# Shaping a nanobody against a flavin-dependent oxidoreductase

The target is an LLM class flavin-dependent oxidoreductase from Myxococcia, or possibly one domain of it. The site spans its N-terminus, several helices and loops, and strands bearing hydrophobic side chains.

Target sequence: MVESIQAASRWADGLCGFSFGPSAAEMDLQFEAARRAWDERGRPTPWLGTGFWYAIGPNAREQLDAYLDRYLNFMAPVARENVKQICVATSPRALKDAVQQAKDSGADDVLLVPTTADPDDVHRVTDILG

Starting nanobody: QVQLVESGGGLVQAGGSLRLSCTASGRILSSSIWAWFRQAPGKEREFLATVIGFYGLTYYMDSVKGRFTISRDKGKNTVYLQMDSLKPEDTAVYYCTAKRNPFYDPLYWGQGTQVTVSS

Modelled complex:
């Protein structure tokens, strides 16, 4: 896993990022910082990856919220609720829009991070993006 | 493995300011999640503030909002807590915490740094 963007620019071929949301603003800033860091070192344009949490299916919103409650249990409830509100990839339309936002920001790869161990989510994602 | 080391604690008069720092050793992603907690003697540990991701989204508990500012140095594995307008009730051990990545990672804790606010 990559530490800071500046540290990675010395040895990696690209950025393995993550966006809460996802957020186009976050991805744009992160990718531009990577491009700048590689350029400052005279290296070729970096490979740009990102990822985000998602849920699909009939209980997607509840599933994602439950995942975040467990994963962020150290936060006060009000802070967790704010994170839930920004994590929006909970429908087929939202998933398609999020992937497109990542591509529009310049992502070469998008890692879809499931919030369940259900293998049927892979089939659902393939159908949606298909 | 990640180790977190806090610094910047000490004795300060009420109304004063302190800046706490927390530096991580080991691998932490640019999309990491950081938080500050405190624990006063005889009280439960209290979540204060968090900074999330590369964009640096922040959330504060009402008890410190407007007086404390969490920030991170994206060029270093370092998070700060700027504490202004300190009150005697802010006296506590302050802990830095982090999740080094957004996936399956435990919450790491620092050893804590004492802040004492005299009246």
């Amino acid at each position: 896993m990559v530490e800071s963007i500046q540290a990675a620019s010395r040895w990696a071929d690209g950025l393995c990022g993550f966006s809460f949301g996802p957020s186009a603003a976050e991805m744009d800033l992160q990718f531009e910082a990577a491009r700048r860091a590689w350029d400052e070192r005279g290296r070729p344009t970096p490979w740009l990856g990102t990822g985000f949490w998602y849920a699909i299916g009939p209980n997607a919103r509840e599933q994602l919220d439950a995942y975040l409650d467990r994963y962020l249990n150290f936060m006060a409830p009000v802070a967790r609720e704010n994170v839930k509100q920004i994590c929006v990839a909970t429908s087929p339309r939202a998933l398609k829009d999020a992937v497109q936002q990542a591509k529009d920001s310049g992502a070469d790869d998008v890692l879809l991070v499931p919030t369940t161990a259900d293998p049927d989510d892979v089939h659902r994602v393939t159908d949606i993006l298909g | 493995q990640v180790q977190l080391v806090e610094s910047g604690g000490g004795l300060v008069q009420a109304g004063g300011s302190l800046r706490l720092s927390c530096t991580a050793s080991g691998r932490i992603l640019s999309s990491s999640i950081w938080a500050w907690f405190r624990q006063a003697p005889g009280k439960e540990r209290e979540f204060l503030a968090t900074v999330i991701g590369f964009y640096g989204l922040t959330y504060y508990m009402d008890s410190v909002k407007g007086r404390f500012t969490i920030s991170r140095d994206k060029g270093k594995n370092t998070v700060y807590l700027q504490m202004d307008s300190l009150k005697p009730e802010d006296t506590a051990v302050y802990y830095c915490t982090a999740k080094r990545n957004p996936f399956y990672d435990p919450l790491y804790w620092g050893q804590g740094t004492q802040v004492t606010v005299s009246s």

Nothing here is measured in a laboratory: the structures and the effect of each replacement both come from computational prediction. Residues are numbered sequentially along each chain, without an antibody numbering scheme.

Of the binder's three variable loops, CDR1 starts near target Met1 and Gln30, CDR2 lies against the helix carrying target Glu26, and CDR3 meets target Phe18, Trp53 and Tyr71. Each design makes one replacement in the parent sequence, meaning the best so far, and is compared with it. Only favored replacements are carried forward.

## CDR1 and the target's N-terminus

Q: What happens when binder Leu29 to Ser puts a small polar side chain in CDR1?

A: The replacement is predicted to be beneficial and enters the parent sequence. Leucine only grazes target Glu3, and serine only grazes Val2 and Glu3. Nearby, however, binder Ser31 gains a hydrogen bond to target Gln30, so the benefit may come from how the loop settles.

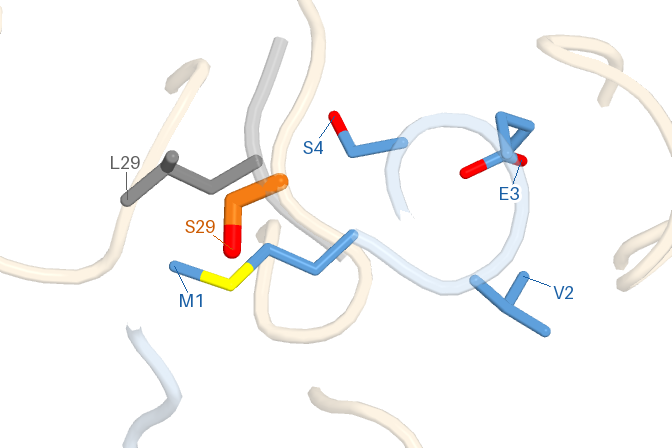
Binder Leu29 to Ser, with the old side chain in gray, the new one in orange, and target Met1 through Ser4 in blue. In every panel, a dashed line is a polar contact in that particular model; the text goes by what most predictions agree on, which may be fewer bonds.

Q: Next door, how does binder Ser30 to Tyr fare?

A: The calculation disfavors it. Serine rests against target Ile5 and hydrogen-bonds to Gln30. Tyrosine spreads over target Val2, Glu3 and Ile5 but gives up that bond, and the backbone hydrogen bond between binder Tyr55 and target Glu26 also goes. Broader contact apparently does not repay these losses.

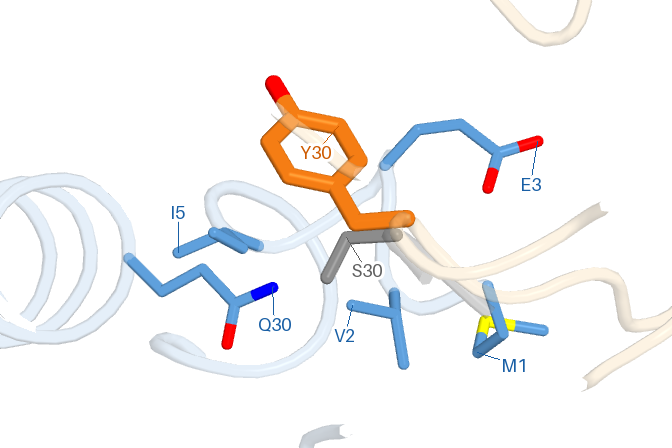
Binder Ser30 to Tyr, with target Val2, Glu3, Ile5 and Gln30.

## The aromatic patch and the neighboring helices

Q: In CDR3, what does binder Pro102 to Leu do?

A: It is predicted to be strongly deleterious. Both residues lie against target Phe18, Phe20 and Trp53, but the backbone hydrogen bond moves from target Tyr71 to Trp53. Binder Thr50 also loses target Met75, and binder Tyr55 its bond to target Glu26. Proline's ring restricts the backbone and may hold a loop shape that suits the wider interface.

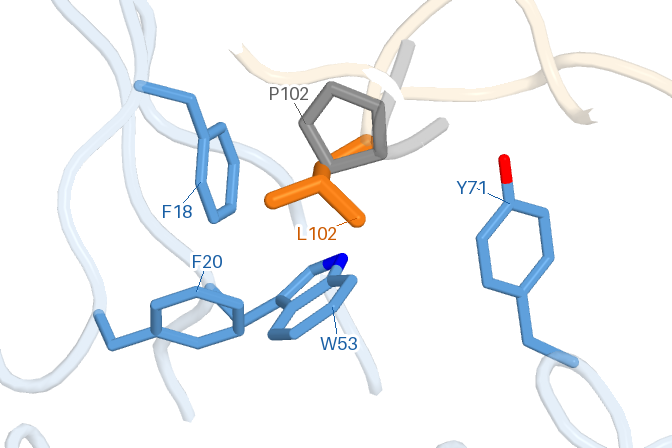
Binder Pro102 to Leu, with target Phe18, Phe20, Trp53 and Tyr71.

Q: What comes of binder Leu57 to Phe in CDR2?

A: The design is predicted to be neutral, so leucine stays. The ring turns a glancing contact with target Ile86 into real packing, and binder Met61 reaches target Val78, yet the added hydrophobic contact brings no clear gain.

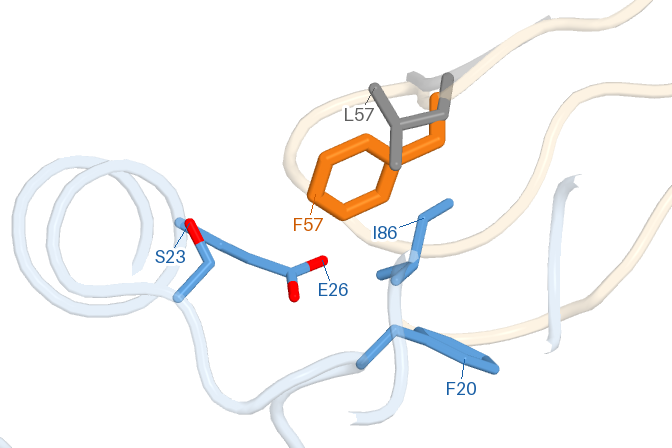
Binder Leu57 to Phe, with target Phe20, Ser23, Glu26 and Ile86.

Q: How does the aromatic patch receive binder Pro102 to Tyr?

A: This replacement is disfavored. Proline's close fit against target Phe18, Phe20 and Trp53 and its backbone bond to Tyr71 give way to faint contacts with target Cys16, Tyr71 and Val113. Binder Phe103 also loses target Phe18. The large ring probably cannot fit where proline sits.

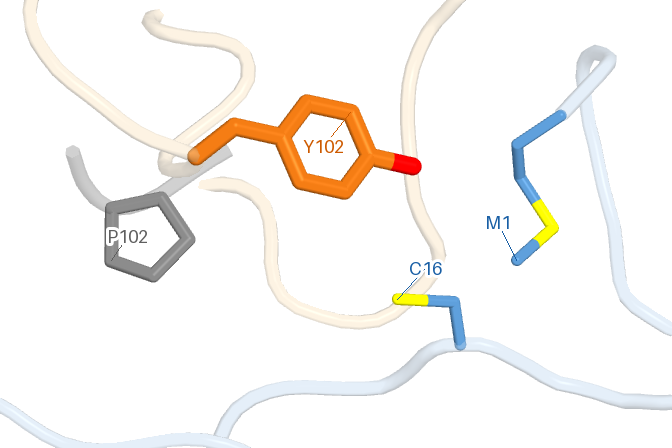
Binder Pro102 to Tyr, with the old binder laid onto the new pose and target Met1 and Cys16 drawn.

Q: Back in CDR1, what is the effect of binder Ser30 to Arg?

A: The calculation strongly disfavors it. Arginine finds no stable partner, whereas serine engages target Ile5 and Gln30. Binder Ser31 and Tyr55 also lose their hydrogen bonds to target Gln30 and Glu26, respectively, although CDR3 gains others. Together with the tyrosine result, this suggests that the position needs a small hydrogen-bonding side chain.

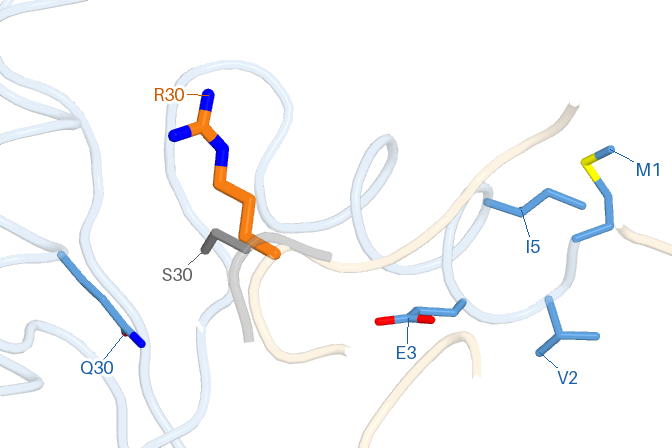
Binder Ser30 to Arg, with target Met1, Val2, Glu3, Ile5 and Gln30.

Q: What follows from binder Phe54 to Ser in CDR2?

A: The replacement is predicted to be deleterious. Phenylalanine covers target Ile5, Leu29, Gln30 and Ala33. Serine touches target Met1 and hydrogen-bonds to Gln30 but leaves the rest, while binder Ser30 loses its own bond to that glutamine. This largely nonpolar helical surface seems to prefer a broad hydrophobic partner.

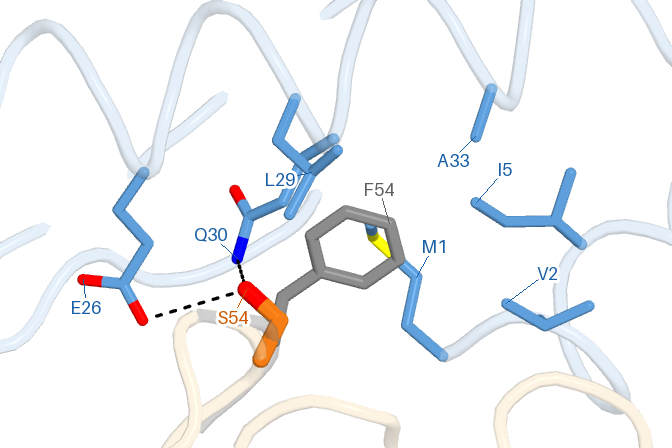
Binder Phe54 to Ser, with target Met1, Ile5, Leu29, Gln30 and Ala33.

Q: How does binder Tyr104 to Val, in CDR3, compare with the parent sequence?

A: It is predicted to be neutral and is set aside. Tyrosine only brushes target Tyr71, while valine makes a backbone hydrogen bond to it. Binder Pro102 meanwhile loses target Trp53, so gain and loss may cancel.

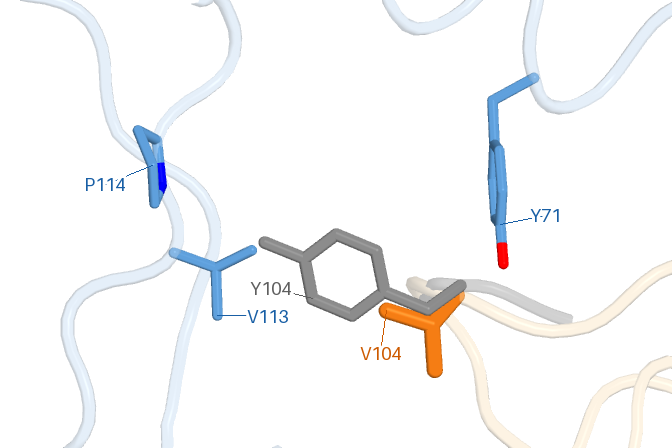
Binder Tyr104 to Val, with target Tyr71, Val113 and Pro114.

Q: What does binder Ser29 to Pro do in CDR1?

A: It is disfavored by the calculation. Either residue merely skims target Val2 and Glu3, but with proline, binder Ser31 loses its hydrogen bonds to target Gln30 and the Phe18 backbone. Of leucine, serine and proline, only serine comes with that Gln30 bond, which suggests that this position acts through its neighbors.

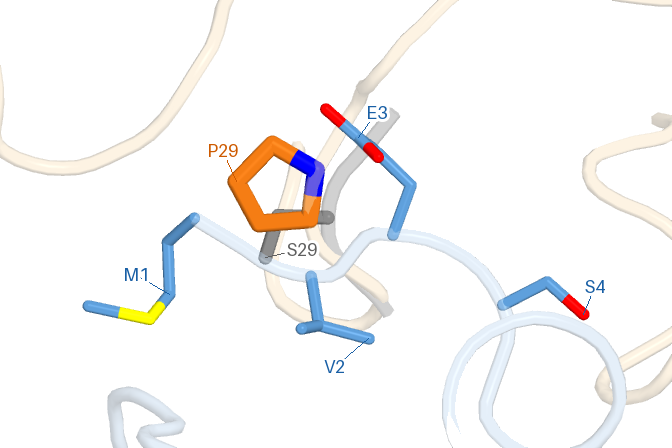
Binder Ser29 to Pro, with target Met1 through Ser4.

Q: What happens with binder Asn101 to Val in CDR3?

A: The calculation favors it, and it joins the parent sequence. Asparagine offers a backbone hydrogen bond to target Tyr71, whereas valine nestles against target Phe18, Phe20 and Trp53. Binder Arg100 now makes a backbone bond to target Tyr71, and binder Pro102 trades target Phe20 and Trp53 for Val113. A compact nonpolar side chain plausibly suits these rings better than an amide does.

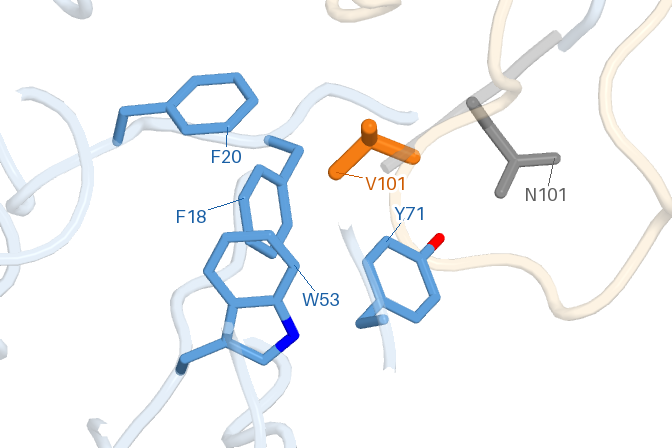
Binder Asn101 to Val, with target Phe18, Phe20, Trp53 and Tyr71.

## The rim and the surface from target Tyr71 to Ile86

Q: How does binder Ile28 to Ser fare in CDR1?

A: It is predicted to be neutral. Both residues lightly touch the target's N-terminus. Binder Ile33 and Ile52 pick up target Met75, but without a clear benefit, so isoleucine remains.

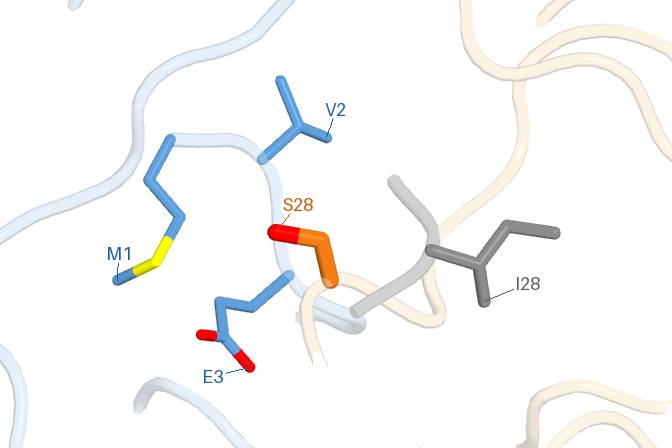
Binder Ile28 to Ser, with target Met1, Val2 and Glu3.

Q: What if binder Thr50 to Val exchanges a hydroxyl for a methyl in CDR2?

A: The predicted effect is neutral. These similarly shaped residues both lean on target Met75, so the hydroxyl appears dispensable.

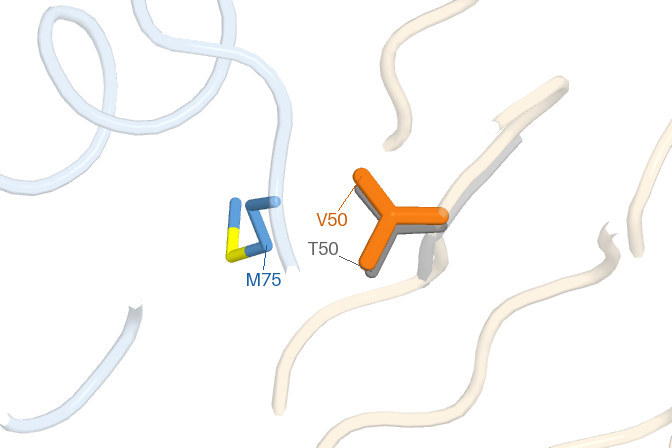
Binder Thr50 to Val, with target Met75.

Q: With valine now beside it, what does binder Pro102 to Leu do?

A: It is predicted to be deleterious. Leucine keeps the contacts with target Phe18 and Val113, but it and binder Phe103 lose their backbone bonds to target Tyr71. Binder Val101 leaves target Trp53, and binder Tyr104 loses a hydrogen bond to target Tyr67. Every replacement of this proline has cost its bond to target Tyr71, supporting a role in loop shape.

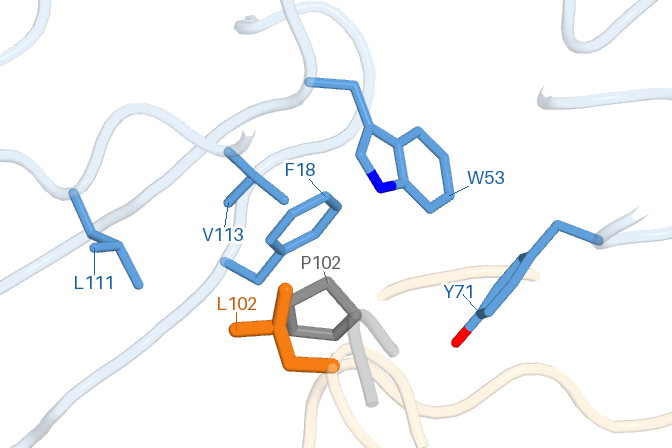
Binder Pro102 to Leu, with target Phe18, Trp53, Tyr71 and Val113.

Q: What does binder Leu57 to Met bring to CDR2?

A: The calculation neither favors nor disfavors it. In this parent sequence leucine already sits against target Ile86, and the more flexible methionine simply does the same.

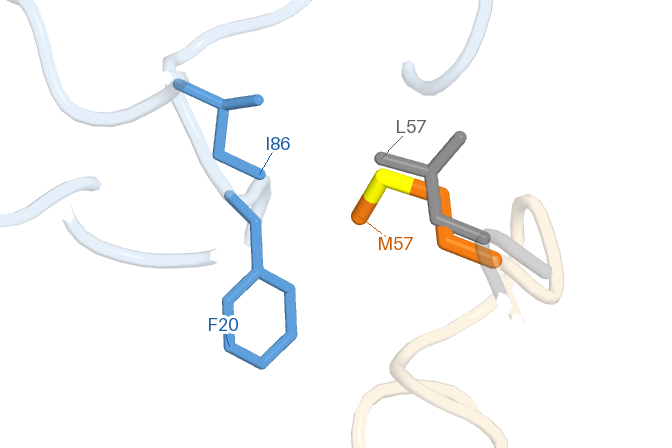
Binder Leu57 to Met, with target Phe20 and Ile86.

Q: What happens when binder Arg27 to Leu removes a charge from CDR1?

A: This design is predicted to be neutral. A faint contact with target Glu3 becomes one with Trp11, and binder Phe54 loses target Ala33. The charge seems to contribute little at this edge.

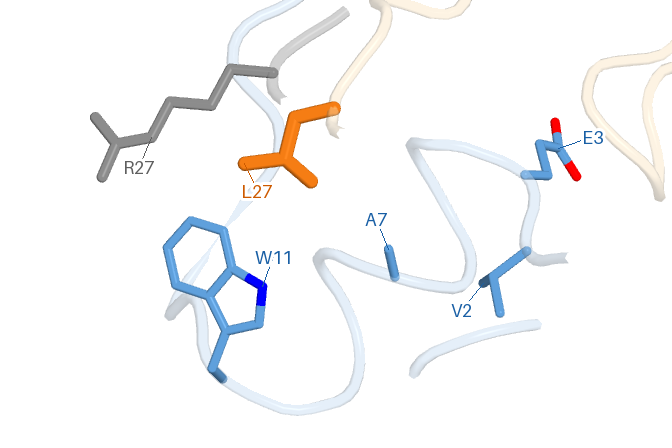
Binder Arg27 to Leu, with target Val2, Glu3, Ala7 and Trp11.

Q: How about binder Ile28 to Val, one position along?

A: It too is predicted to be neutral. Like isoleucine, valine only skirts target Glu3 and Ser4. Taken with the serine result, this points to a tolerant position.

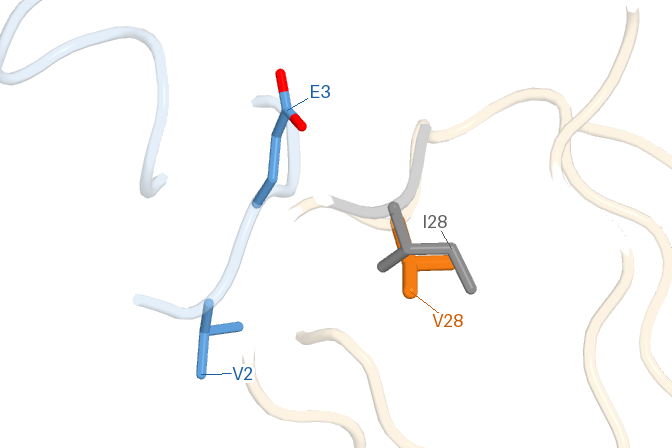
Binder Ile28 to Val, with target Val2 and Glu3.

Q: Near the start of CDR3, what is the effect of binder Lys99 to Tyr?

A: It is strongly disfavored. Both side chains lie against target Tyr71 and Phe74, so the contacts do not explain the result. Lysine's charge or flexibility might matter, but this design cannot tell us which, if either.

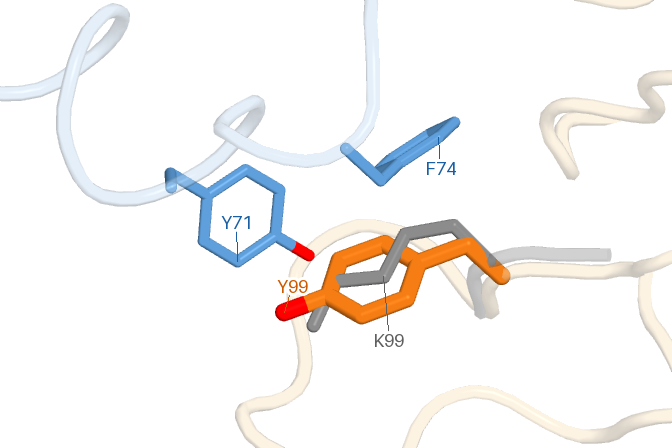
Binder Lys99 to Tyr, with target Tyr71 and Phe74.

Q: What comes of binder Leu57 to Tyr in CDR2?

A: It is predicted to be beneficial and is carried forward. Tyrosine keeps the contact with target Ile86 and adds packing and a hydrogen bond to Glu26, although binder Phe54 and Tyr55 lose their backbone bonds to that glutamate. Since methionine is neutral, as is phenylalanine in an earlier parent sequence, the hydroxyl is the likely source of the gain.

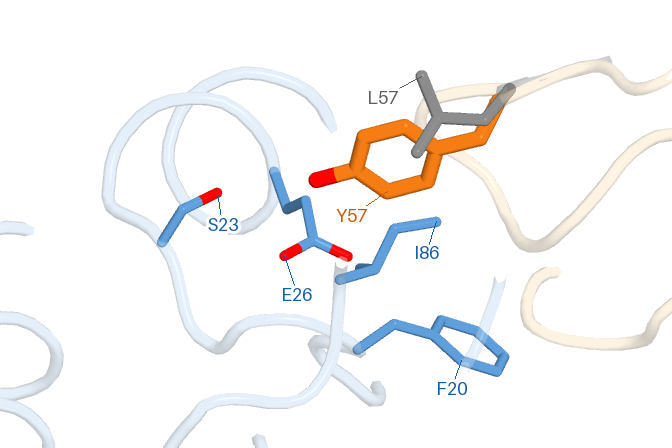
Binder Leu57 to Tyr, with target Phe20, Ser23, Glu26 and Ile86.

## The whole interface

The best design combines Leu29 to Ser, Asn101 to Val and Leu57 to Tyr. The calculation strongly favors it over the starting nanobody and models its interface with confidence.

Final sequence: QVQLVESGGGLVQAGGSLRLSCTASGRISSSSIWAWFRQAPGKEREFLATVIGFYGYTYYMDSVKGRFTISRDKGKNTVYLQMDSLKPEDTAVYYCTAKRVPFYDPLYWGQGTQVTVSS

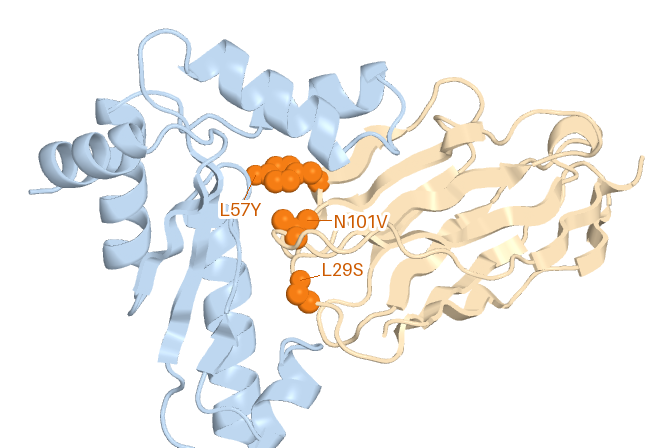
The final complex, with the target in pale blue, the binder in pale orange and the side chains that differ from the start as orange spheres.

The predictions favor a binder that meets target Phe18, Phe20, Trp53 and Val113 with compact nonpolar residues, Val101 and Pro102, while its CDR3 backbone hydrogen-bonds to target Tyr71. In CDR2, they favor a hydrophobic ring at position 54 against target Ile5 and Leu29, and a hydroxyl-bearing ring at 57 that reaches both target Ile86 and Glu26. In CDR1, they favor serines at 29 and 30, with binder Ser30 and Ser31 bonding to target Gln30. Framework residues Phe37 and Phe47 cover the target loop around Phe74 and Met75, though no design tests them.

Binder positions 27, 28, 50 and 104 tolerate the replacements tried, though 104 is tested only before it bonds to target Tyr67. The choices to avoid, according to the predictions, are bulky residues at 30, proline at 29, serine at 54, tyrosine at 99, and leucine or tyrosine in place of Pro102.